The surface that this antibody Fv covers is a patchwork of helices and loops on a bacterial thioredoxin-like fold domain-containing protein. Phenylalanines, leucines and prolines make much of it hydrophobic, while a short run of glutamine, asparagine and aspartate adds a polar stretch.

Target sequence: MKHKVIVRIFALPMVACDPGKTWKAAAEMMARRLKDRYGDAVQVEFVEIFAPESFQYPEILALLQNDQAPPFVTLNGKLIQSGGKLSERAIRTVIEELLTCTNGAKSALETVSLS

Starting design: VH: EVKLEESGGGLVQPGGSMKLSCAASGFWSGPPQFDWVRQSPEKGLEWVAEISLGKEDDAIHYAESVKGRFTVSRDDSKSSVYLQMNSLRAEDTGIYYCSGVLFYYWGQGTLVTVSA VL: QVVLTQSPGIMSASPGEKVTITCSASSSITLVYWFQQKPGTSPKLWIYSNRILLSGVPARFRGSGSGTSYSLTISRMEAEDAATYYCQQKRRRPNTFGGGTKLEIK

Folding the sequences together gives this model.
Amino acid sequence: MKHKVIVRIFALPMVACDPGKTWKAAAEMMARRLKDRYGDAVQVEFVEIFAPESFQYPEILALLQNDQAPPFVTLNGKLIQSGGKLSERAIRTVIEELLTCTNGAKSALETVSLS
Amino acid sequence: EVKLEESGGGLVQPGGSMKLSCAASGFWSGPPQFDWVRQSPEKGLEWVAEISLGKEDDAIHYAESVKGRFTVSRDDSKSSVYLQMNSLRAEDTGIYYCSGVLFYYWGQGTLVTVSA
Amino acid sequence: QVVLTQSPGIMSASPGEKVTITCSASSSITLVYWFQQKPGTSPKLWIYSNRILLSGVPARFRGSGSGTSYSLTISRMEAEDAATYYCQQKRRRPNTFGGGTKLEIK
Repeated sequence: MKHKVIVRIFALPMVACDPGKTWKAAAEMMARRLKDRYGDAVQVEFVEIFAPESFQYPEILALLQNDQAPPFVTLNGKLIQSGGKLSERAIRTVIEELLTCTNGAKSALETVSLS
Repeated sequence: EVKLEESGGGLVQPGGSMKLSCAASGFWSGPPQFDWVRQSPEKGLEWVAEISLGKEDDAIHYAESVKGRFTVSRDDSKSSVYLQMNSLRAEDTGIYYCSGVLFYYWGQGTLVTVSA
Repeated sequence: QVVLTQSPGIMSASPGEKVTITCSASSSITLVYWFQQKPGTSPKLWIYSNRILLSGVPARFRGSGSGTSYSLTISRMEAEDAATYYCQQKRRRPNTFGGGTKLEIK
């Protein structure tokens, strides 16, 4: 069975100082690079904070209620990044841990659960 | 096309009651949190009450100045939030706003005047 | 309850002038939120989490601060910036707002 990792990026739609540069555009570029590297094992989604589609993610709204700054990145629902720039390297590290969990039986599961 | 619209304000005598409504259109499952905020020249903006929704966080909280007199509620079938105000006092006079999603969305406000 | 004290209460600025509005907290918090309100309209969330400008907010606006001392700065005043500005904290319940700063254009 294929194991699919869903990368979800939650951010505001624009950077204030340059209307041609948005978090959405950055997420799309990263999505292309991740798709090139992992193929169908990875899917990347962008969610605009404060738009209605964000309301289905109560864990993200809880982060906002607790004064945590976007952007937020989740992999299969687990938060791996809050604030700052999008770190493709950090995202790839977690992707590879999740993908090897399906191949590496017992020890991969124990590694993911301890982290 | 997210929109909040307050209604139900008006003139009321001290000790009286009034119910405010907030119609929340453009929300496909209802916003996760609504707040009532009032505004007066004397106090500026003052948070009044919140009603949250979520799997575990359907919590209601009140400002101390209104606790026991005001009740917030919601009706998801009508996409509406309500503020029942009882035992009204002159200091409750102000414009009452419905605000949603961590104060990102605001209605136009409805004026409540408590005067003999 | 955390009391937010804004200063000044009212000020005027000429076009092009730098404007600084302060928000002092009675006890330490982590950040504030800023709202802009023009007469006859509702407040608008203007600066999120001290420094993130919301969509449509001009780049001349800046938020900063930590602990008990926070500020909103306009690098060069424009006529459209005339409004009342409120700070807010929601770190500690109850949510509280500052008393507001009315900014007028000369």

Every structure and every verdict on binding here comes from computation rather than experiment. Residues are numbered sequentially along each chain, without an antibody numbering scheme. Each variant is built on the best design so far and compared with it, and its mutations are carried forward only if it improves on that design.

## Heavy-chain position 105

What happens when we change Y to I at position 105 of the heavy chain? Computed binding goes down.

This CDR-H3 tyrosine makes a hydrogen bond to the backbone of target F50. Isoleucine has no hydroxyl to offer and rests against target F55 instead, while light-chain L54 picks up contact with target F50. The new hydrophobic contacts apparently do not repay the lost bond, and the tyrosine stays.

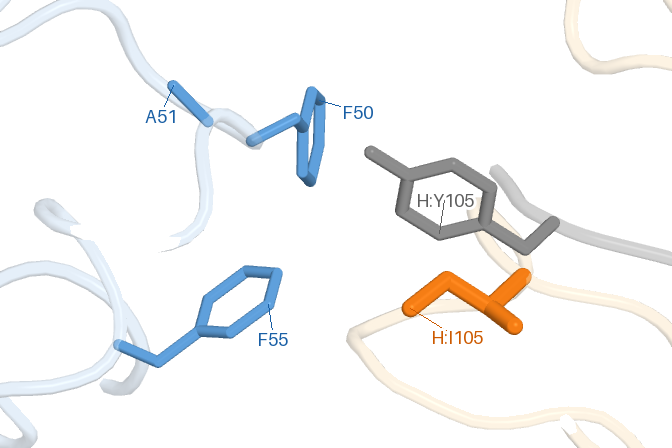
Y to I at heavy-chain position 105, with the old side chain in gray, the new one in orange and target F50, A51 and F55 in blue. Each close-up shows one of several predicted models, with close polar atoms joined by dashes; only those that persist from model to model count as bonds in the text.

## Heavy-chain position 32

How does the design respond to P to I at heavy-chain position 32? It is predicted to bind more tightly, and becomes the best design so far.

The proline in CDR-H1 lies against target L61, whereas isoleucine meets target F55. A branched hydrocarbon is a plausible partner for that aromatic ring, although releasing proline's constraint on the backbone could also help.

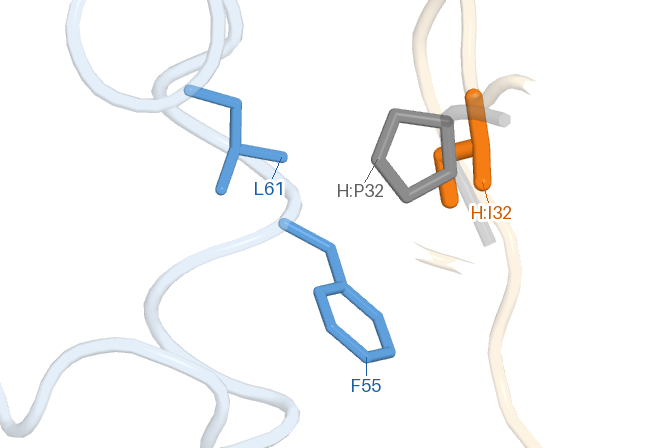
P to I at heavy-chain position 32, beside target F55 and L61.

## Heavy-chain position 31

What about the proline next door, with P to H at heavy-chain position 31? Computed binding stays about level, so the mutation is not adopted.

Either ring sits against target P58. Elsewhere, heavy-chain F27 gains contact with target P52 and heavy-chain V101 loses it with target L61, which looks like an even trade.

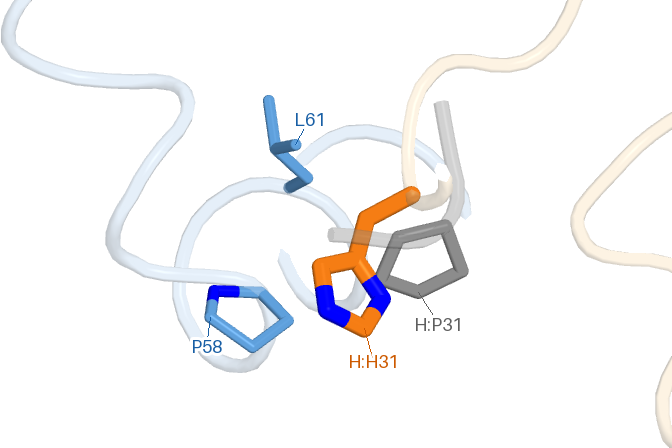
P to H at heavy-chain position 31, with target P58 and L61.

## Light-chain position 31

Does L to S at light-chain position 31 make a difference? The modelled interaction gets stronger, and the serine is carried forward.

In CDR-L1, leucine presses a nonpolar side chain against the charged target D67. Serine gives that aspartate a hydrogen bond, which is probably the better chemical match. Light-chain R91 also gains a hydrogen bond to the backbone of target Q65.

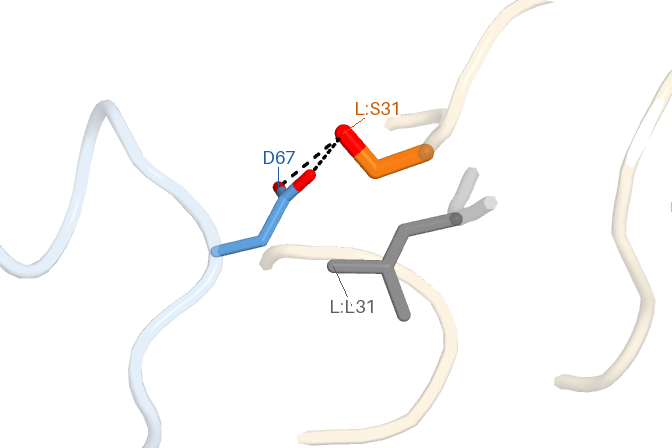
L to S at light-chain position 31, next to target D67.

## Heavy-chain positions 31 and 102

What if the heavy chain takes P to H at position 31 together with L to V at position 102? Computed binding goes up, and both mutations are kept.

Histidine retains the contact with target P58. In CDR-H3, the smaller valine stays against target L64 and Q65 but gives up F50 and L61. Light-chain Y48 now meets target D67 and P70 and hydrogen-bonds to the backbone of target Q68, while light-chain R91 loses its bond to target Q65.

Since histidine alone made little difference earlier, the valine may be letting the light chain settle closer, but it is never tested by itself.

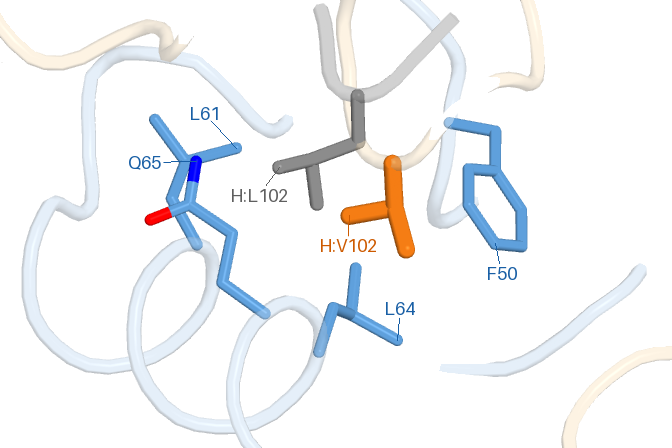
L to V at heavy-chain position 102, among target F50, L61, L64 and Q65.

## Heavy-chain position 104

How does Y to I at heavy-chain position 104 fare? This variant is predicted to bind more weakly.

Both side chains reach from CDR-H3 to target F50, but a flat aromatic ring may fit that phenylalanine better than a branched chain does. Light-chain Y48 also loses contact with target P70.

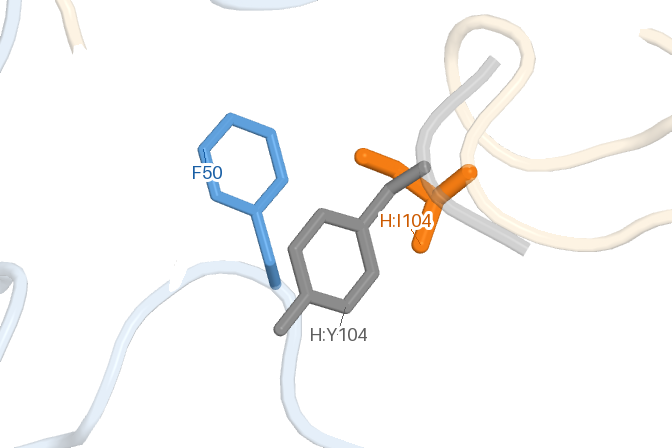
Y to I at heavy-chain position 104, beside target F50.

## Mutations in CDR-H3, CDR-L2 and CDR-L3

What comes of combining Y to R at heavy-chain position 104 with L to F at position 53 and R to N at position 91 of the light chain? The modelled interaction gets weaker.

The new arginine still lies against target F50. Light-chain position 53 exchanges its contact with target A16 for a faint one with L12, and position 91, which grazed target N66 and D67, now grazes only D67. Heavy-chain Q33 gains contact with target Q65, but light-chain Y48 slips off target D67. Losing the aromatic ring at 104 may again matter, though the three effects cannot be separated.

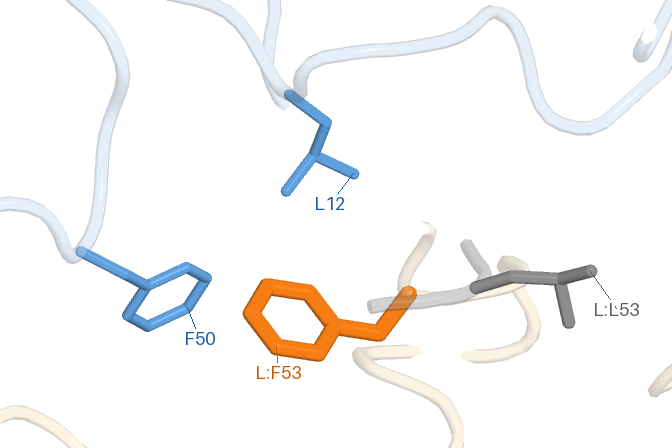
L to F at light-chain position 53, with target L12 and F50 and the old binder laid onto the new pose.

## Mutations in CDR-H1, CDR-L1 and CDR-L2

Where do we land with F to V at heavy-chain position 27, plus S to A at position 31 and S to T at position 49 of the light chain? Predicted binding is essentially unchanged, and none of the three is kept.

Valine holds on to target F55 but lets go of P52. Alanine touches target D67 without serine's hydrogen bond, while threonine forms one to that residue's backbone. Heavy-chain V2 and V102 gain contact with target F55 and F50 respectively, and light-chain Y48 loses target D67. Gains and losses may simply cancel.

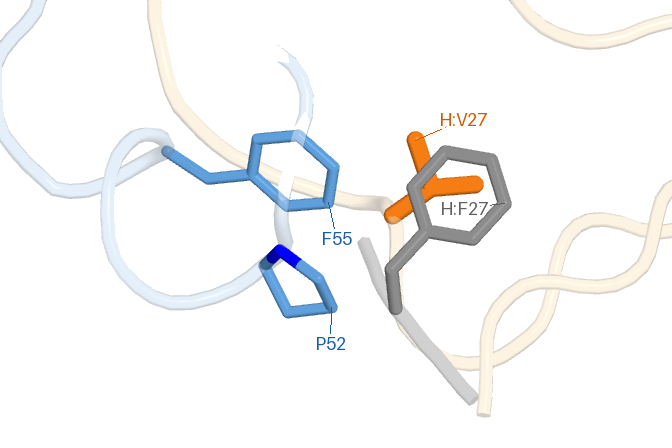
F to V at heavy-chain position 27, near target P52 and F55.

## Light-chain position 54

What does L to F at light-chain position 54 do? It sends computed binding down.

This CDR-L2 leucine contacts target F50. Phenylalanine reaches target L12 as well, yet light-chain Y48 loses its contact with target D67. The bulkier ring may disturb its neighbours enough to outweigh the extra surface it covers.

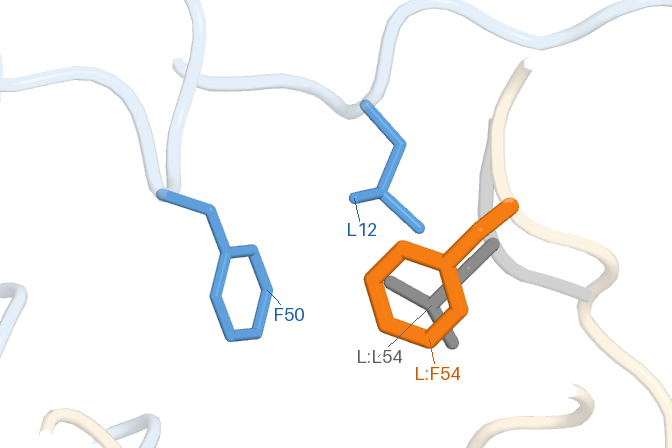
L to F at light-chain position 54, with target L12 and F50.

## Mutations in CDR-H1 and CDR-L2

What follows from H to P at position 31 and I to W at position 32 of the heavy chain, along with I to L at light-chain position 52? The modelled interaction gets much weaker.

Proline trades contact with target P58 for a backbone hydrogen bond to Q65. Tryptophan spans target F55 and L61, and leucine keeps target P70 while swapping A69 for L12. Around them, heavy-chain V2 and F27 lose target P52 and F55 respectively, and light-chain Y48 gains target L12 but loses its hydrogen bond to the L64 backbone. Crowding by tryptophan is one possible cause, though this variant does not isolate it.

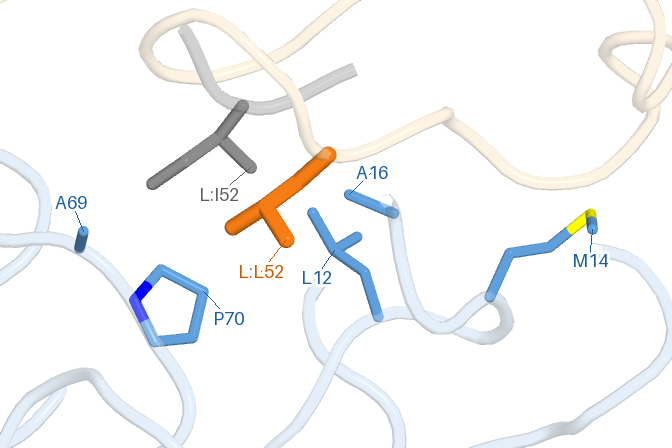
I to L at light-chain position 52, among target L12, M14, A16, A69 and P70.

## Heavy-chain 33, light-chain 52 and 55

And what of Q to M at heavy-chain position 33, with I to V at position 52 and S to M at position 55 of the light chain? The variant is predicted to bind more tightly, so all three join the best design so far.

Heavy-chain M33 settles against target Q65, which the glutamine was only brushing. In CDR-L2, valine keeps target P70 and releases A69, while methionine extends along target L12, P13 and M14, where serine reached only P13. Light-chain S49 gains contact with target D67 and light-chain R91 forms a salt bridge to it, although light-chain L54 eases away from target F50.

A flexible nonpolar chain seems well suited to the target's hydrophobic loop, but the credit belongs to the set.

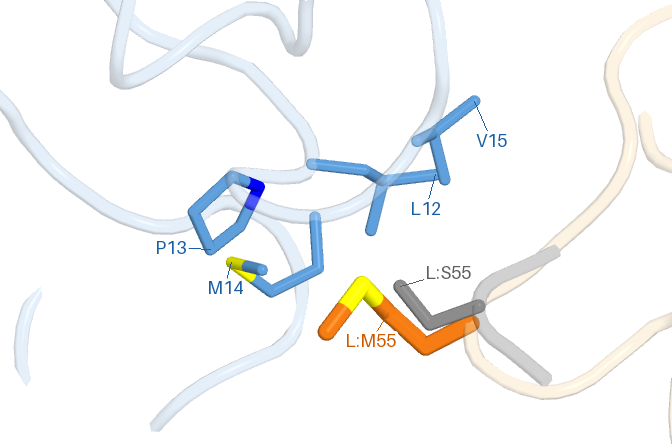
S to M at light-chain position 55, alongside target L12, P13, M14 and V15.

## Heavy-chain position 101

How does V to M at heavy-chain position 101 turn out? Computed binding drops sharply.

The CDR-H3 valine nestles against target F50 and F55. Methionine keeps both and adds L61, but other contacts go: heavy-chain V2 with target P52, heavy-chain Y105 with target F50, and light-chain Y33 with target D67. Packing losses this widespread suggest that the longer side chain wedges the surfaces apart.

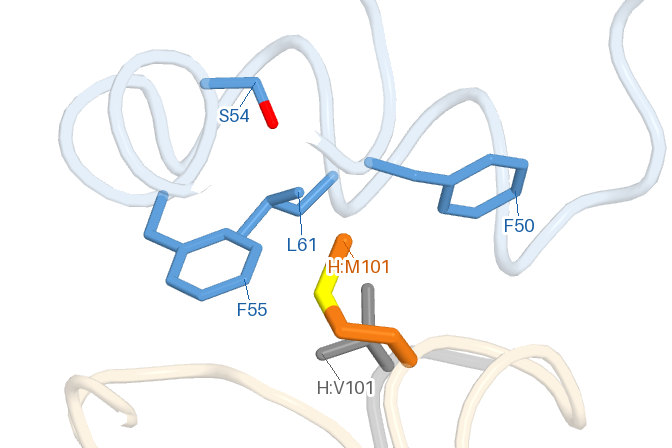
V to M at heavy-chain position 101, with target F50, S54, F55 and L61.

## Heavy-chain position 105 revisited

What is the effect of Y to L at heavy-chain position 105? The design is predicted to bind more weakly.

Leucine keeps contact with target F55 but loses both the packing and the backbone hydrogen bond with F50. Light-chain L54 gains target F50, while light-chain Y48, S49 and M55 lose packing against target F50, D67 and L12 respectively. Together with the isoleucine result, this suggests that the site favors tyrosine's combination of ring and hydroxyl.

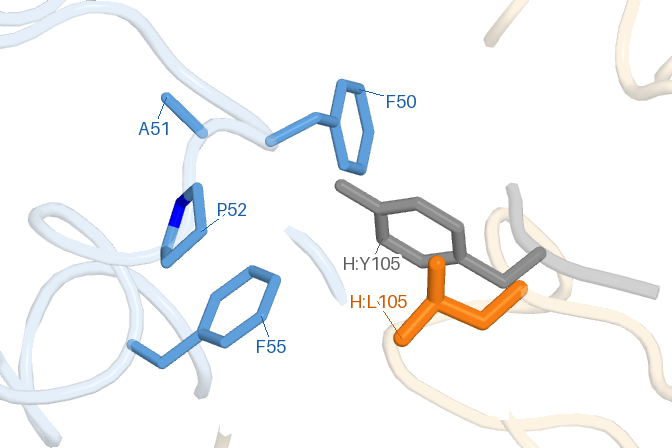
Y to L at heavy-chain position 105, near target F50, A51, P52 and F55.

## Light-chain position 49

How does the interface take S to Y at light-chain position 49? The modelled interaction becomes far weaker.

Serine by now hydrogen-bonds to the backbone of target D67. Tyrosine lies against target D67 and A69 without that bond. Light-chain Y48 loses packing against target D67 and Q68, as does heavy-chain Y105 against target F50. A new hydrogen bond from light-chain T30 to target D67 and a contact between heavy-chain M33 and target L61 do not compensate. The ring is probably too large for this spot.

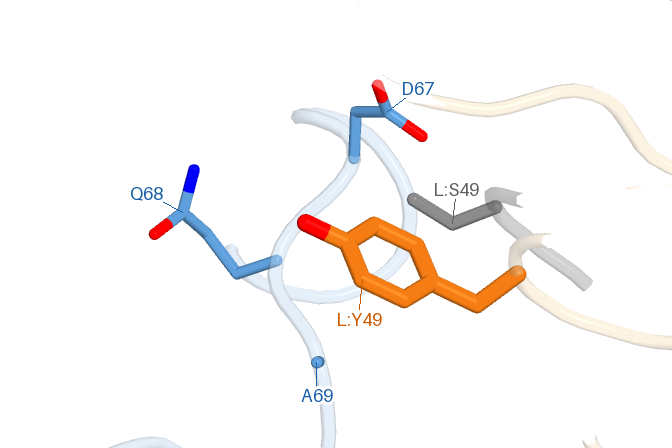
S to Y at light-chain position 49, beside target D67, Q68 and A69.

## Light-chain position 54 revisited

What happens with a smaller side chain, L to A at light-chain position 54? Computed binding goes down steeply.

At this stage leucine only skims target L12, V15 and F50, and alanine still skims L12, so direct contacts hardly explain the size of the drop. However, light-chain Y48 and S49 lose packing against target D67, and light-chain M55 loses target L12. Leucine may brace CDR-L2, with alanine too small for the job and phenylalanine too large.

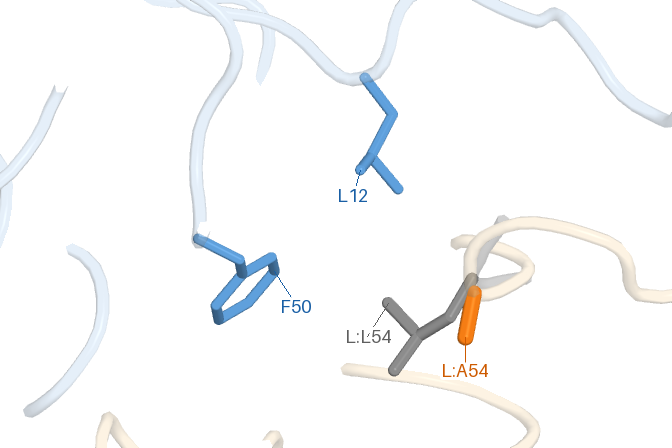
L to A at light-chain position 54, with target L12 and F50.

## Light-chain position 55

Does M to W at light-chain position 55 change the picture? It weakens the modelled interaction.

Methionine runs along target L12, P13 and M14, whereas tryptophan meets only P13. Light-chain R91 also loses its hydrogen bond to the backbone of target N66. The rigid ring seems less able to follow the contour of the loop.

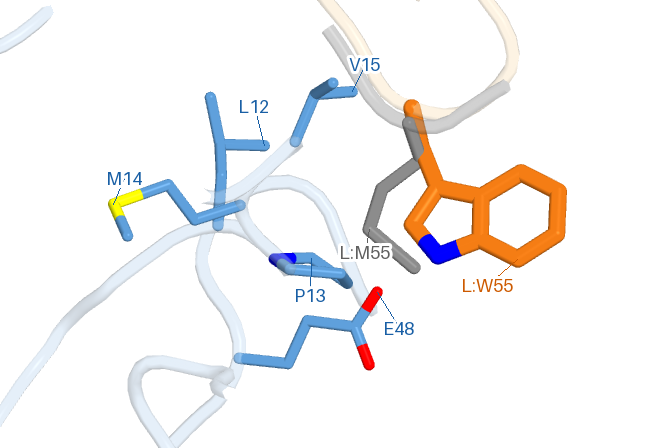
M to W at light-chain position 55, with target L12, P13, M14, V15 and E48.

## Heavy-chain position 32 revisited

What does I to Y at heavy-chain position 32 bring? The variant is predicted to bind more weakly.

Both residues contact target F55. With tyrosine, though, heavy-chain V101 and Y105 lose their packing against target F50, even as light-chain L54 gains it. An aromatic side chain here may nudge CDR-H3 out of place, and a size limit would also fit the variant containing tryptophan.

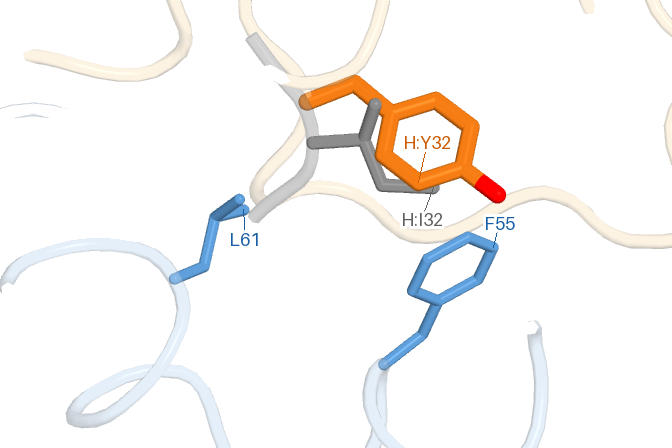
I to Y at heavy-chain position 32, beside target F55 and L61.

## The resulting design

The best design overall is the variant that introduces the two methionines. Relative to the start, its heavy chain carries P to H at position 31, P to I at 32, Q to M at 33 and L to V at 102. Its light chain carries L to S at position 31, I to V at 52 and S to M at 55. It is predicted to bind far more tightly than the starting design, and its interface is modelled with confidence.

Final design: VH: EVKLEESGGGLVQPGGSMKLSCAASGFWSGHIMFDWVRQSPEKGLEWVAEISLGKEDDAIHYAESVKGRFTVSRDDSKSSVYLQMNSLRAEDTGIYYCSGVVFYYWGQGTLVTVSA VL: QVVLTQSPGIMSASPGEKVTITCSASSSITSVYWFQQKPGTSPKLWIYSNRVLLMGVPARFRGSGSGTSYSLTISRMEAEDAATYYCQQKRRRPNTFGGGTKLEIK

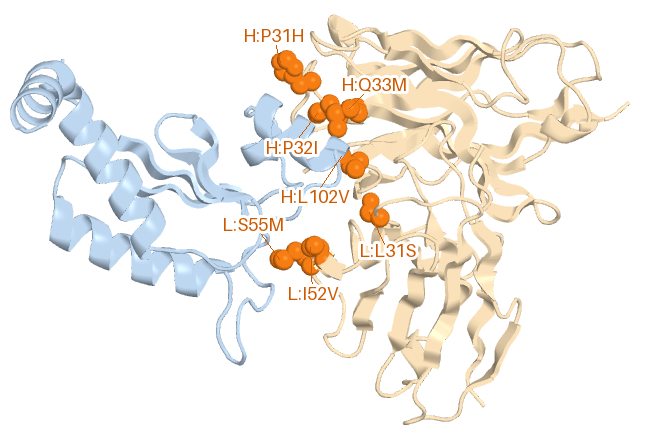
The whole final complex, with the target in pale blue, the binder in pale orange and the side chains that differ from the start as orange spheres.

## What this target wants

Around target F50 and F55, the predictions favor tyrosines at heavy-chain positions 104 and 105, the latter bonding to the target backbone, and compact branched side chains at heavy-chain I32 and V101.

Along target L64 to Q68, they favor hydrogen-bond donors and positive charge. Light-chain S31, Y33 and S49 hydrogen-bond to target D67, light-chain K90 and R91 form salt bridges with it, and light-chain framework residue Y48 bonds to the nearby backbone. Heavy-chain M33 and V102 add nonpolar contact, though each arrives with other mutations.

At target L12 to M14, the models prefer a flexible methionine at light-chain position 55, with leucine beside it at 54.

The predictions argue against swapping either CDR-H3 tyrosine for an aliphatic residue, resizing light-chain L54, or putting bulkier side chains at heavy-chain positions 32 and 101 or light-chain positions 49 and 55. In these models, a side chain that touches more of the target often costs its neighbours their own contacts.